The target is an HD domain protein from the Terrabacteria group: MKNGSNTMKEENTYRQTIPSSTTGRYTALTRKAMRICYAAHEGQMDKSGVPYVFHPIHLAEQMETEEEICTALLHDVVEDTKWTLKELEAEGFPTGVLEAVRLLTREKDVPYMAYIERLSGNQIARKVKLADLEHNSDLTRLIEVTERDLRRQEKYFLAKEFLLRQEDT

The starting design is a 78-residue minibinder: GKRAKKRMVELINKALEIAREASSDEEAVRRMKEVMKEFTPEEVARVLRRLGIDASNPKAVEELAKKLRKFLAVVEGE

Predicted complex (target, then binder):
């Protein structure tokens, strides 16, 4: 068994100085985000029957900072579950995480590219969405590729291009 | 199809149960490799890729075991 935070004693015996990328992954806050992610998505499956929770976990593994990791873990919690931003705030997530999750939550009737444009100005939301688009565009993950899946690829490609161009300008 | 989806769910559930029960990464890897003999290489690779693991990596099963055990320790262990 490997636990990023083995005991409270180990975490308390060294001062939290400058977290390395490894230390930043296993903070009290990222562990809280992971528990919420797991509980919120319980019973949800992706199209291939894999527990949905492994999608946000995969995104979090590609992130570098505590706030990026928390945002990746929580990015669909408001959109796909009964959790609200107010509840996430009450759990103690900082404003940077809450704002990025808000931007990543697509509101009903918002055109997709307008949603992408809105989130593009937030560095955390942009980074998480790019990883999200890459993961969702990997057709090798699907048991069966449908025409709807192929049309979705065009949308993902346009969104990725838009987000990458924003970085260059 | 539906059979392929059922096979993926079966493998994932067995891997999760092993990760939950095993007392070490080494035990989990051994048990996961044994279960994987019941599946084709393509079925195993599909599950690995779905979980974000490079199926061509010779240490892919070790990565799977560590990932699942760490995940379960956080969400079930407190």
């Amino acid at each position: 068994m490997k636990n990023g935070s083995n005991t409270m004693k180990e975490e308390n015996t060294y001062r939290q100085t400058i977290p390395s990328s490894t230390t930043g992954r296993y903070t009290a806050l990222t562990r809280k985000a992971m528990r919420i992610c797991y509980a919120a998505h319980e019973g949800q499956m992706d199209k291939s029957g894999v527990p949905y929770v492994f999608h946000p976990i995969h995104l979090a593994e590609q992130m570098e900072t505590e706030e990026e990791i928390c945002t990746a873990l929580l990015h669909d919690v408001v959109e796909d579950t009964k959790w609200t931003l107010k509840e996430l705030e009450a759990e103690g997530f900082p404003t940077g995480v809450l704002e990025a999750v808000r931007l990543l939550t697509r509101e009903k009737d918002v055109p997709y590219m307008a949603y992408i444009e809105r989130l593009s100005g937030n560095q955390i939301a942009r980074k998480v969405k790019l990883a999200d688009l890459e993961h969702n565009s990997d057709l090798t993950r699907l048991i069966e590729v449908t025409e709807r899946d192929l049309r979705r690829q065009e949308k993902y490609f346009l969104a990725k291009e838009f987000l990458l161009r924003q970085e260059d300008t | 199809g539906k059979r392929a989806k059922k096979r993926m769910v079966e493998l994932i559930n067995k891997a999760l149960e092993i990760a939950r029960e095993a007392s070490s990464d080494e035990e989990a890897v051994r048990r996961m490799k044994e279960v994987m003999k019941e599946f084709t290489p393509e079925e195993v690779a599909r599950v690995l890729r779905r979980l974000g693991i490079d199926a061509s990596n010779p240490k892919a099963v070790e990565e799977l075991a560590k990932k699942l055990r760490k995940f379960l320790a956080v969400v079930e262990g407190e």

The site spans target helices and nearby loops. Binder helix 4 lies across the helical part, where its Phe71 sits among target Met34, Tyr38, Val53, Phe54 and Ile57, flanked by binder Leu68, Val74 and Val75. Binder helices 1 and 3 face the target loops around Ser48 and Arg141. Salt bridges join binder Arg50 to target Asp46 and binder Lys67 to target Glu61.

Every structure and outcome here reflects a computed view of the interface rather than a laboratory measurement. Each variant is made from and compared with the current lead, initially the starting design, and all substitutions are in the binder.

Q: What does M8Y/K67Q do in helices 1 and 4?

A: It is expected to reduce affinity greatly. Binder Met8 rests against target Ser48 and Ile143, where tyrosine may be too bulky, and glutamine removes the charge that pairs with target Glu61. The variant cannot be placed reliably on the target, so either substitution could be responsible.

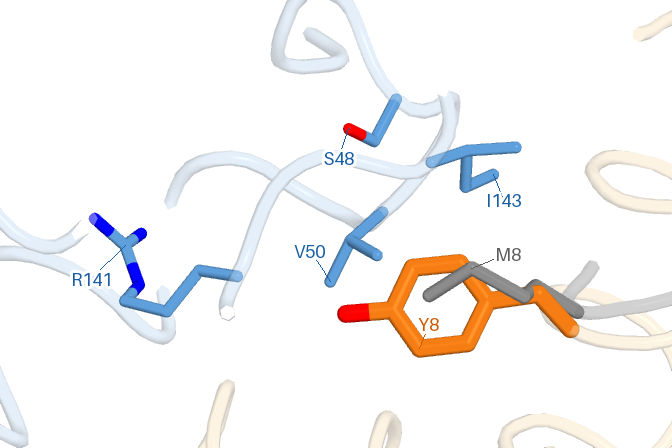
M8Y is shown with the old side chain in gray, the new one in orange, and target Ser48, Val50, Arg141 and Ile143 in blue. Dashes in these pictures mark polar contacts in a single prediction; the description keeps to bonds found in a majority of the models.

Q: How does K67S/V75I, within helix 4, fare?

A: This pair is expected to reduce affinity, and its binding geometry is uncertain. Serine cannot form the salt bridge to target Glu61, while isoleucine adds bulk where binder Val75 meets target Met34 and Tyr38. Lost attraction and crowding are both plausible.

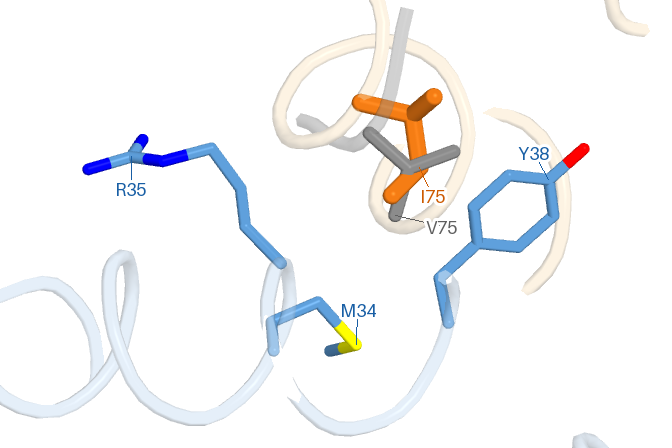
V75I is shown beside target Met34, Arg35 and Tyr38.

Q: What about D25N/K67D, in helices 2 and 4?

A: Reduced affinity is expected, with no dependable model of the complex. Binder Asp25 has no stable contact with the target, so suspicion falls on Asp67, which would put a negative charge near target Glu61. The pair does not isolate that effect.

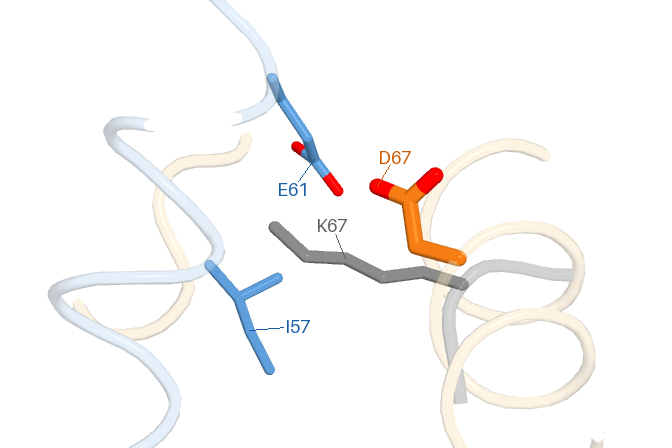
K67D is shown near target Ile57 and Glu61.

Q: What follows from S23G/K70I, in a loop and helix 4?

A: The variant is expected to enhance affinity. Binder Lys70 touches target Tyr26, and isoleucine keeps that contact while adding target Pro19, although binder Phe71 loses touch with target Met34. A hydrophobic side chain plausibly suits the tyrosine and proline rings. Binder position 23 makes no lasting contact in either form but may still contribute. Both substitutions carry forward into the current lead.

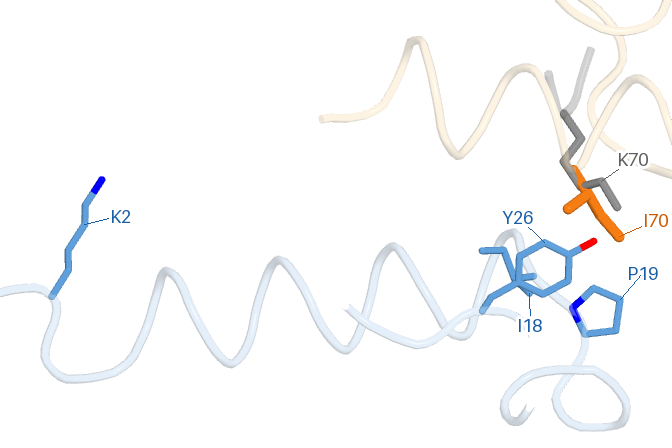
K70I is shown with target Lys2, Ile18, Pro19 and Tyr26.

Q: What is the effect of V74T in helix 4?

A: It is expected to reduce affinity sharply. Threonine touches target Arg31 and Met34 just as valine does, so the contacts alone do not explain the loss. The shapes are similar, but a hydroxyl replaces a methyl, and burying that polar group may be costly.

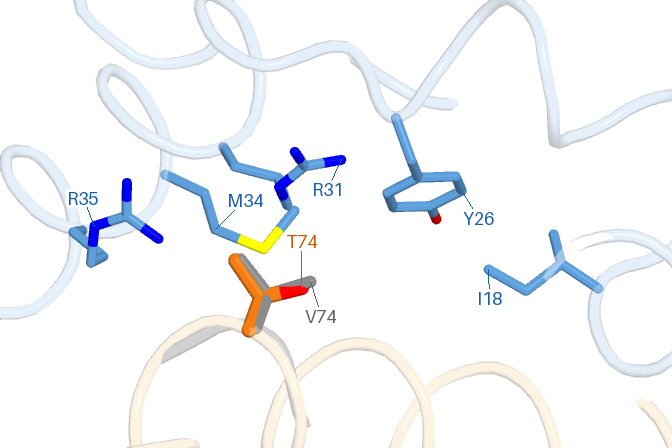
V74T is shown among target Ile18, Tyr26, Arg31, Met34 and Arg35.

Q: And A73E, one position earlier?

A: This substitution is expected to reduce affinity. Alanine only grazes target Thr17, and glutamate grazes both Thr17 and Ile18. Binder Val74 even gains a backbone hydrogen bond to target Arg35, so the contacts offer no clear cause.

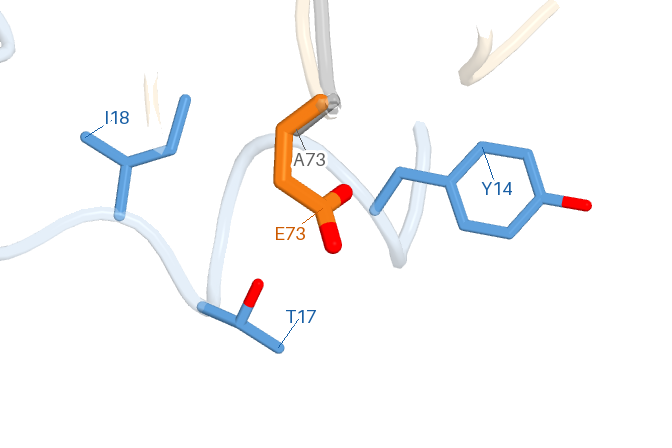
A73E is shown near target Tyr14, Thr17 and Ile18.

Q: What happens with M8E/I70M?

A: A large reduction in affinity is expected, and the binder has no reliable placement. Glutamate brings a charge to where binder Met8 meets target Ser48 and Ile143. Flexible methionine replaces the branched isoleucine that lies against target Pro19 and Tyr26. Either could disturb the packing.

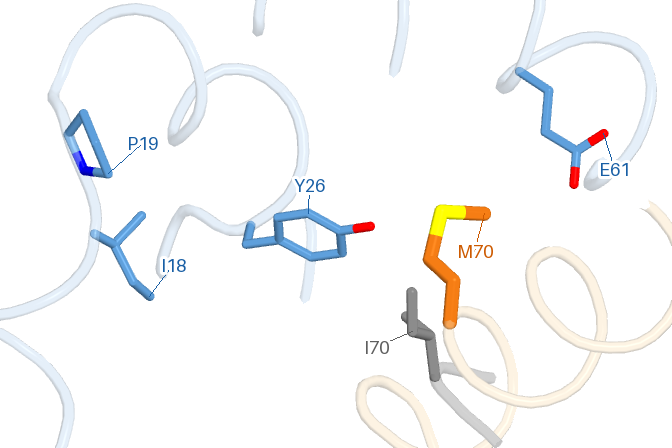
I70M is shown with target Ile18, Pro19, Tyr26 and Glu61.

Q: What does I70L do on its own?

A: It is expected to reduce affinity greatly. Leucine keeps the contact with target Tyr26 but loses Pro19. Since leucine and isoleucine match in size and differ in where they branch, shape appears to matter here beyond hydrophobicity.

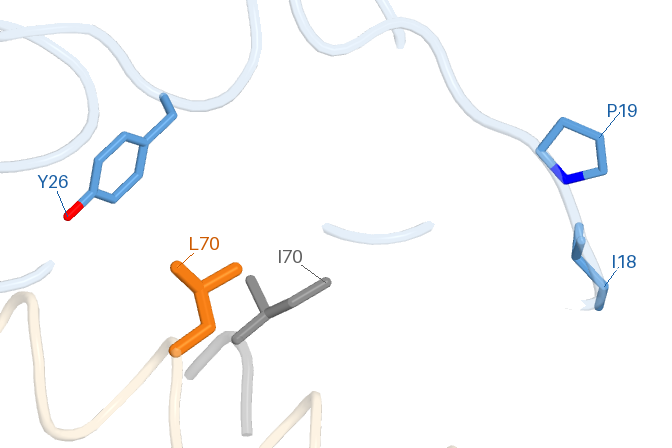
I70L is shown beside target Ile18, Pro19 and Tyr26.

Q: How does the design respond to L68S/V74Y in helix 4?

A: The pair is expected to reduce affinity steeply, leaving no trustworthy bound arrangement. Serine removes most of the hydrophobic side chain that meets target Phe54. Tyrosine puts a large ring where valine fits against target Arg31 and Met34. A gap, a clash or both could result.

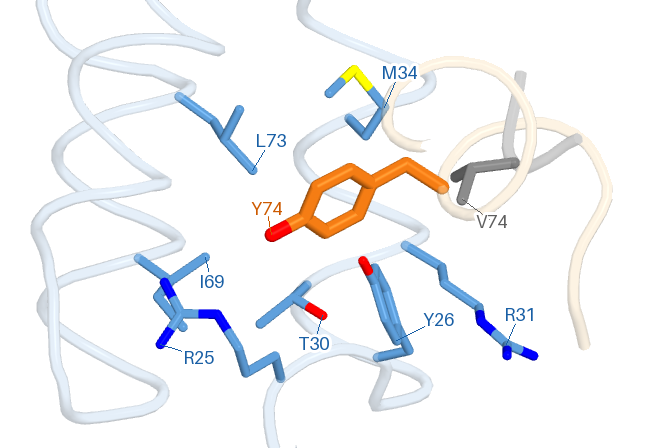
V74Y is shown with nearby target residues including Tyr26, Thr30, Arg31 and Met34.

Q: What comes of E76M, near the end of helix 4?

A: Affinity is expected to stay about the same. Glutamate brushes target Tyr38, whereas methionine settles against target Tyr14, as does binder Ala73. Meanwhile binder Glu78 loses its salt bridge to target Arg35. The gains and the loss may cancel, and the substitution is not kept.

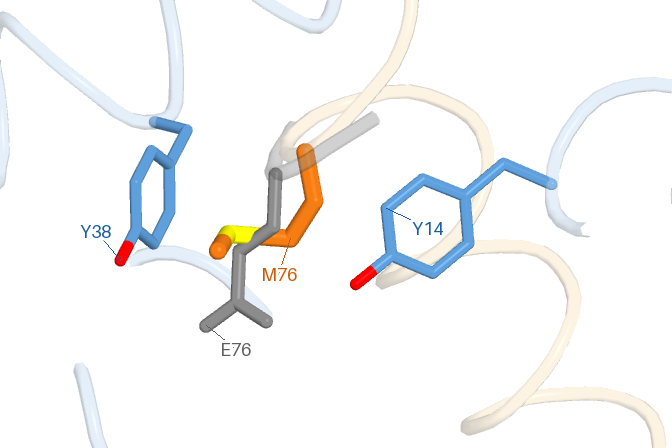
E76M is shown with target Tyr14 and Tyr38.

Q: What about K67R/A73P in the same helix?

A: It is expected to reduce affinity greatly, and the binder's position becomes uncertain. Arginine preserves the charge facing target Glu61, though with a different shape. Proline, replacing an alanine that skims target Thr17, lacks the backbone NH needed for helical hydrogen bonding. A distorted helix is plausible, but arginine may share the blame.

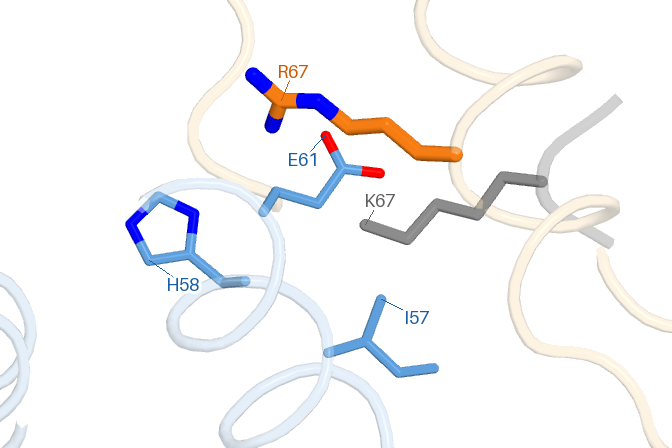
K67R is shown near target Ile57, His58 and Glu61.

Q: What does R46F do in helix 3?

A: It is expected to enhance affinity. Binder Arg46 has no persistent contact, while phenylalanine lies against target Arg141, Leu142 and Ile143. The ring probably helps by covering nonpolar surface on this loop, and removing a positive charge near target Arg141 may help too. Although binder Arg50 loses contact with target Ser48, this variant becomes the current lead.

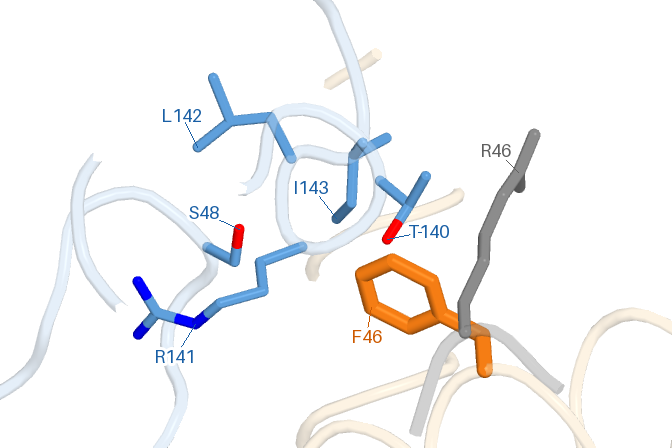
R46F is shown with target Ser48 and the loop from Thr140 to Ile143.

Q: How does F46Y compare?

A: Expected affinity is essentially unchanged. Tyrosine keeps the same packing and adds hydrogen bonds to the backbone of target Arg141 and Ile143. These may only repay the cost of taking the polar groups out of water. The current lead retains Phe46.

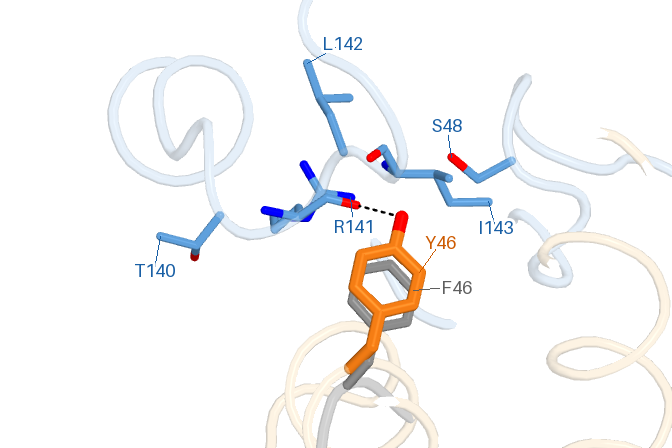
F46Y is shown beside target Ser48, Thr140, Arg141, Leu142 and Ile143.

Q: What is the effect of I12K in helix 1?

A: It is expected to reduce affinity severely. In the current lead, binder Ile12 makes a hydrophobic contact with target Val50. Lysine would bring a charge to that surface, a likely penalty, though the variant yields no reliable complex to inspect.

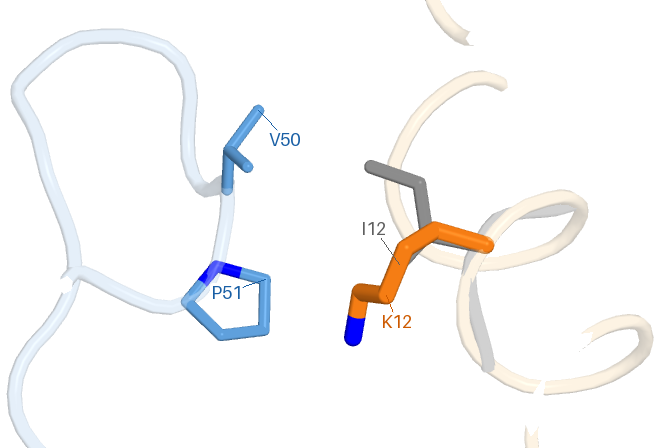
I12K is shown near target Val50 and Pro51, with the variant laid onto the earlier design's pose.

Q: How does L51F/R69F, in helices 3 and 4, fare?

A: The pair is expected to reduce affinity. Binder Phe51 keeps leucine's contact with target Phe54 and adds Val50, while position 69 trades a glancing contact with target Thr17 for one with Arg15. Binder Val74 gains contact with target Tyr26 and a backbone hydrogen bond to Arg35, and binder Ala73 loses target Thr17. These changes do not explain the decline, and they show that added contacts need not improve a design.

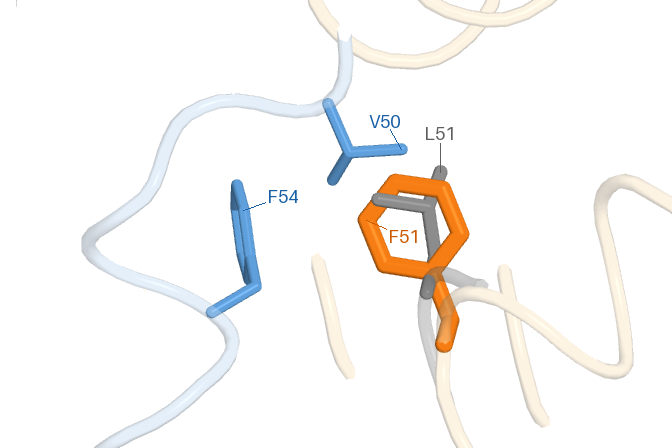
L51F is shown against target Val50 and Phe54.

Q: What happens with V9A/A15L in helix 1?

A: Enhanced affinity is expected. Alanine only skims target Gly49, which valine contacts more fully, and binder position 15 has no regular target contact before or after. Elsewhere, binder Ala4, Val74 and Glu76 gain contacts with target Ile143, Tyr26 and Tyr38, respectively. The helices may settle differently, but neither substitution can be credited alone. Both join the current lead.

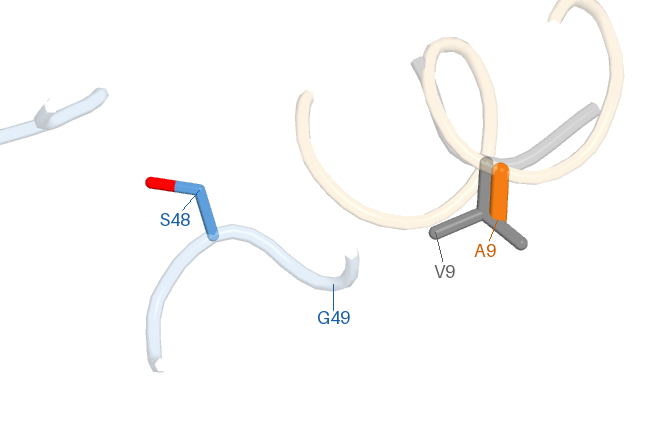
V9A is shown beside target Ser48 and Gly49.

Q: What does L68F/V75I do in helix 4?

A: It is expected to reduce affinity greatly. Binder Phe68 still meets target Phe54, and binder Ile75 keeps target Tyr38 but loses Met34. Binder Arg69 gains target Pro19, yet binder Val74 loses target Tyr26, and binder Glu76 loses its packing and hydrogen bond with target Tyr38. The extra bulk may shift the helix, though the two effects cannot be separated.

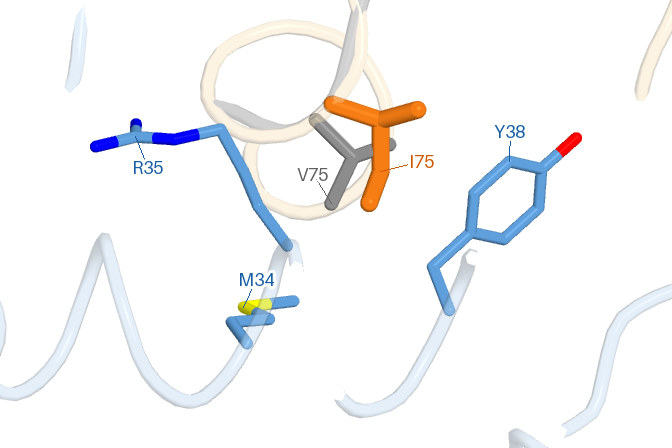
V75I is shown with target Met34, Arg35 and Tyr38, with the old binder laid onto the new pose.

The best design overall carries V9A/A15L/S23G/R46F/K70I. Its interface is modelled with confidence, and its predicted affinity is far better than that of the starting design.

Its sequence is: GKRAKKRMAELINKLLEIAREAGSDEEAVRRMKEVMKEFTPEEVAFVLRRLGIDASNPKAVEELAKKLRIFLAVVEGE

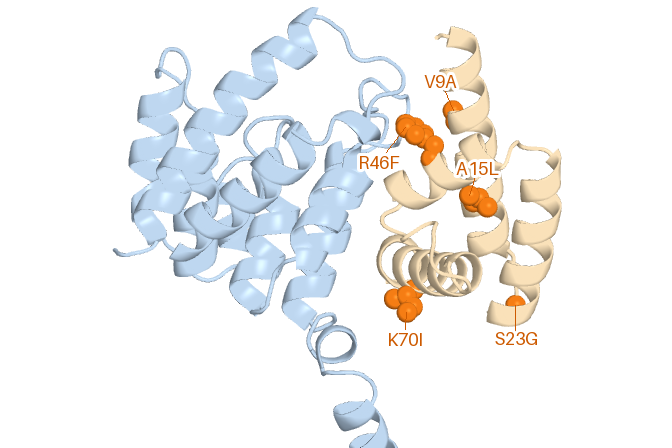
The final complex is shown with the target in pale blue, the binder in pale orange and the side chains that differ from the start as orange spheres.

Against this target, the predictions favor a closely fitted hydrophobic face on binder helix 4. Phe71, never varied, fills the patch around target Met34, Tyr38 and Phe54, with binder Leu51 and Leu68 also against Phe54. Compact, nonpolar valines suit binder positions 74 and 75, and isoleucine suits position 70 beside target Tyr26. At the target's loops, the predictions favor an aromatic ring at binder position 46, either phenylalanine or tyrosine, against target Arg141 to Ile143, and a hydrophobic residue at position 12 against target Val50 and Pro51. Binder Ala9 and Leu15 are favored as a pair. Around this packing, binder Arg50, Lys67 and Glu78 form salt bridges with target Asp46, Glu61 and Arg35, respectively.

The substitutions most clearly disfavored are lysine at binder position 12, leucine at 70, threonine at 74 and, less strongly, glutamate at 73. On the weaker evidence of paired substitutions, the predictions also favor keeping binder Met8 and Lys67, leaving proline out of helix 4, and avoiding larger side chains at positions 51, 68, 74 and 75.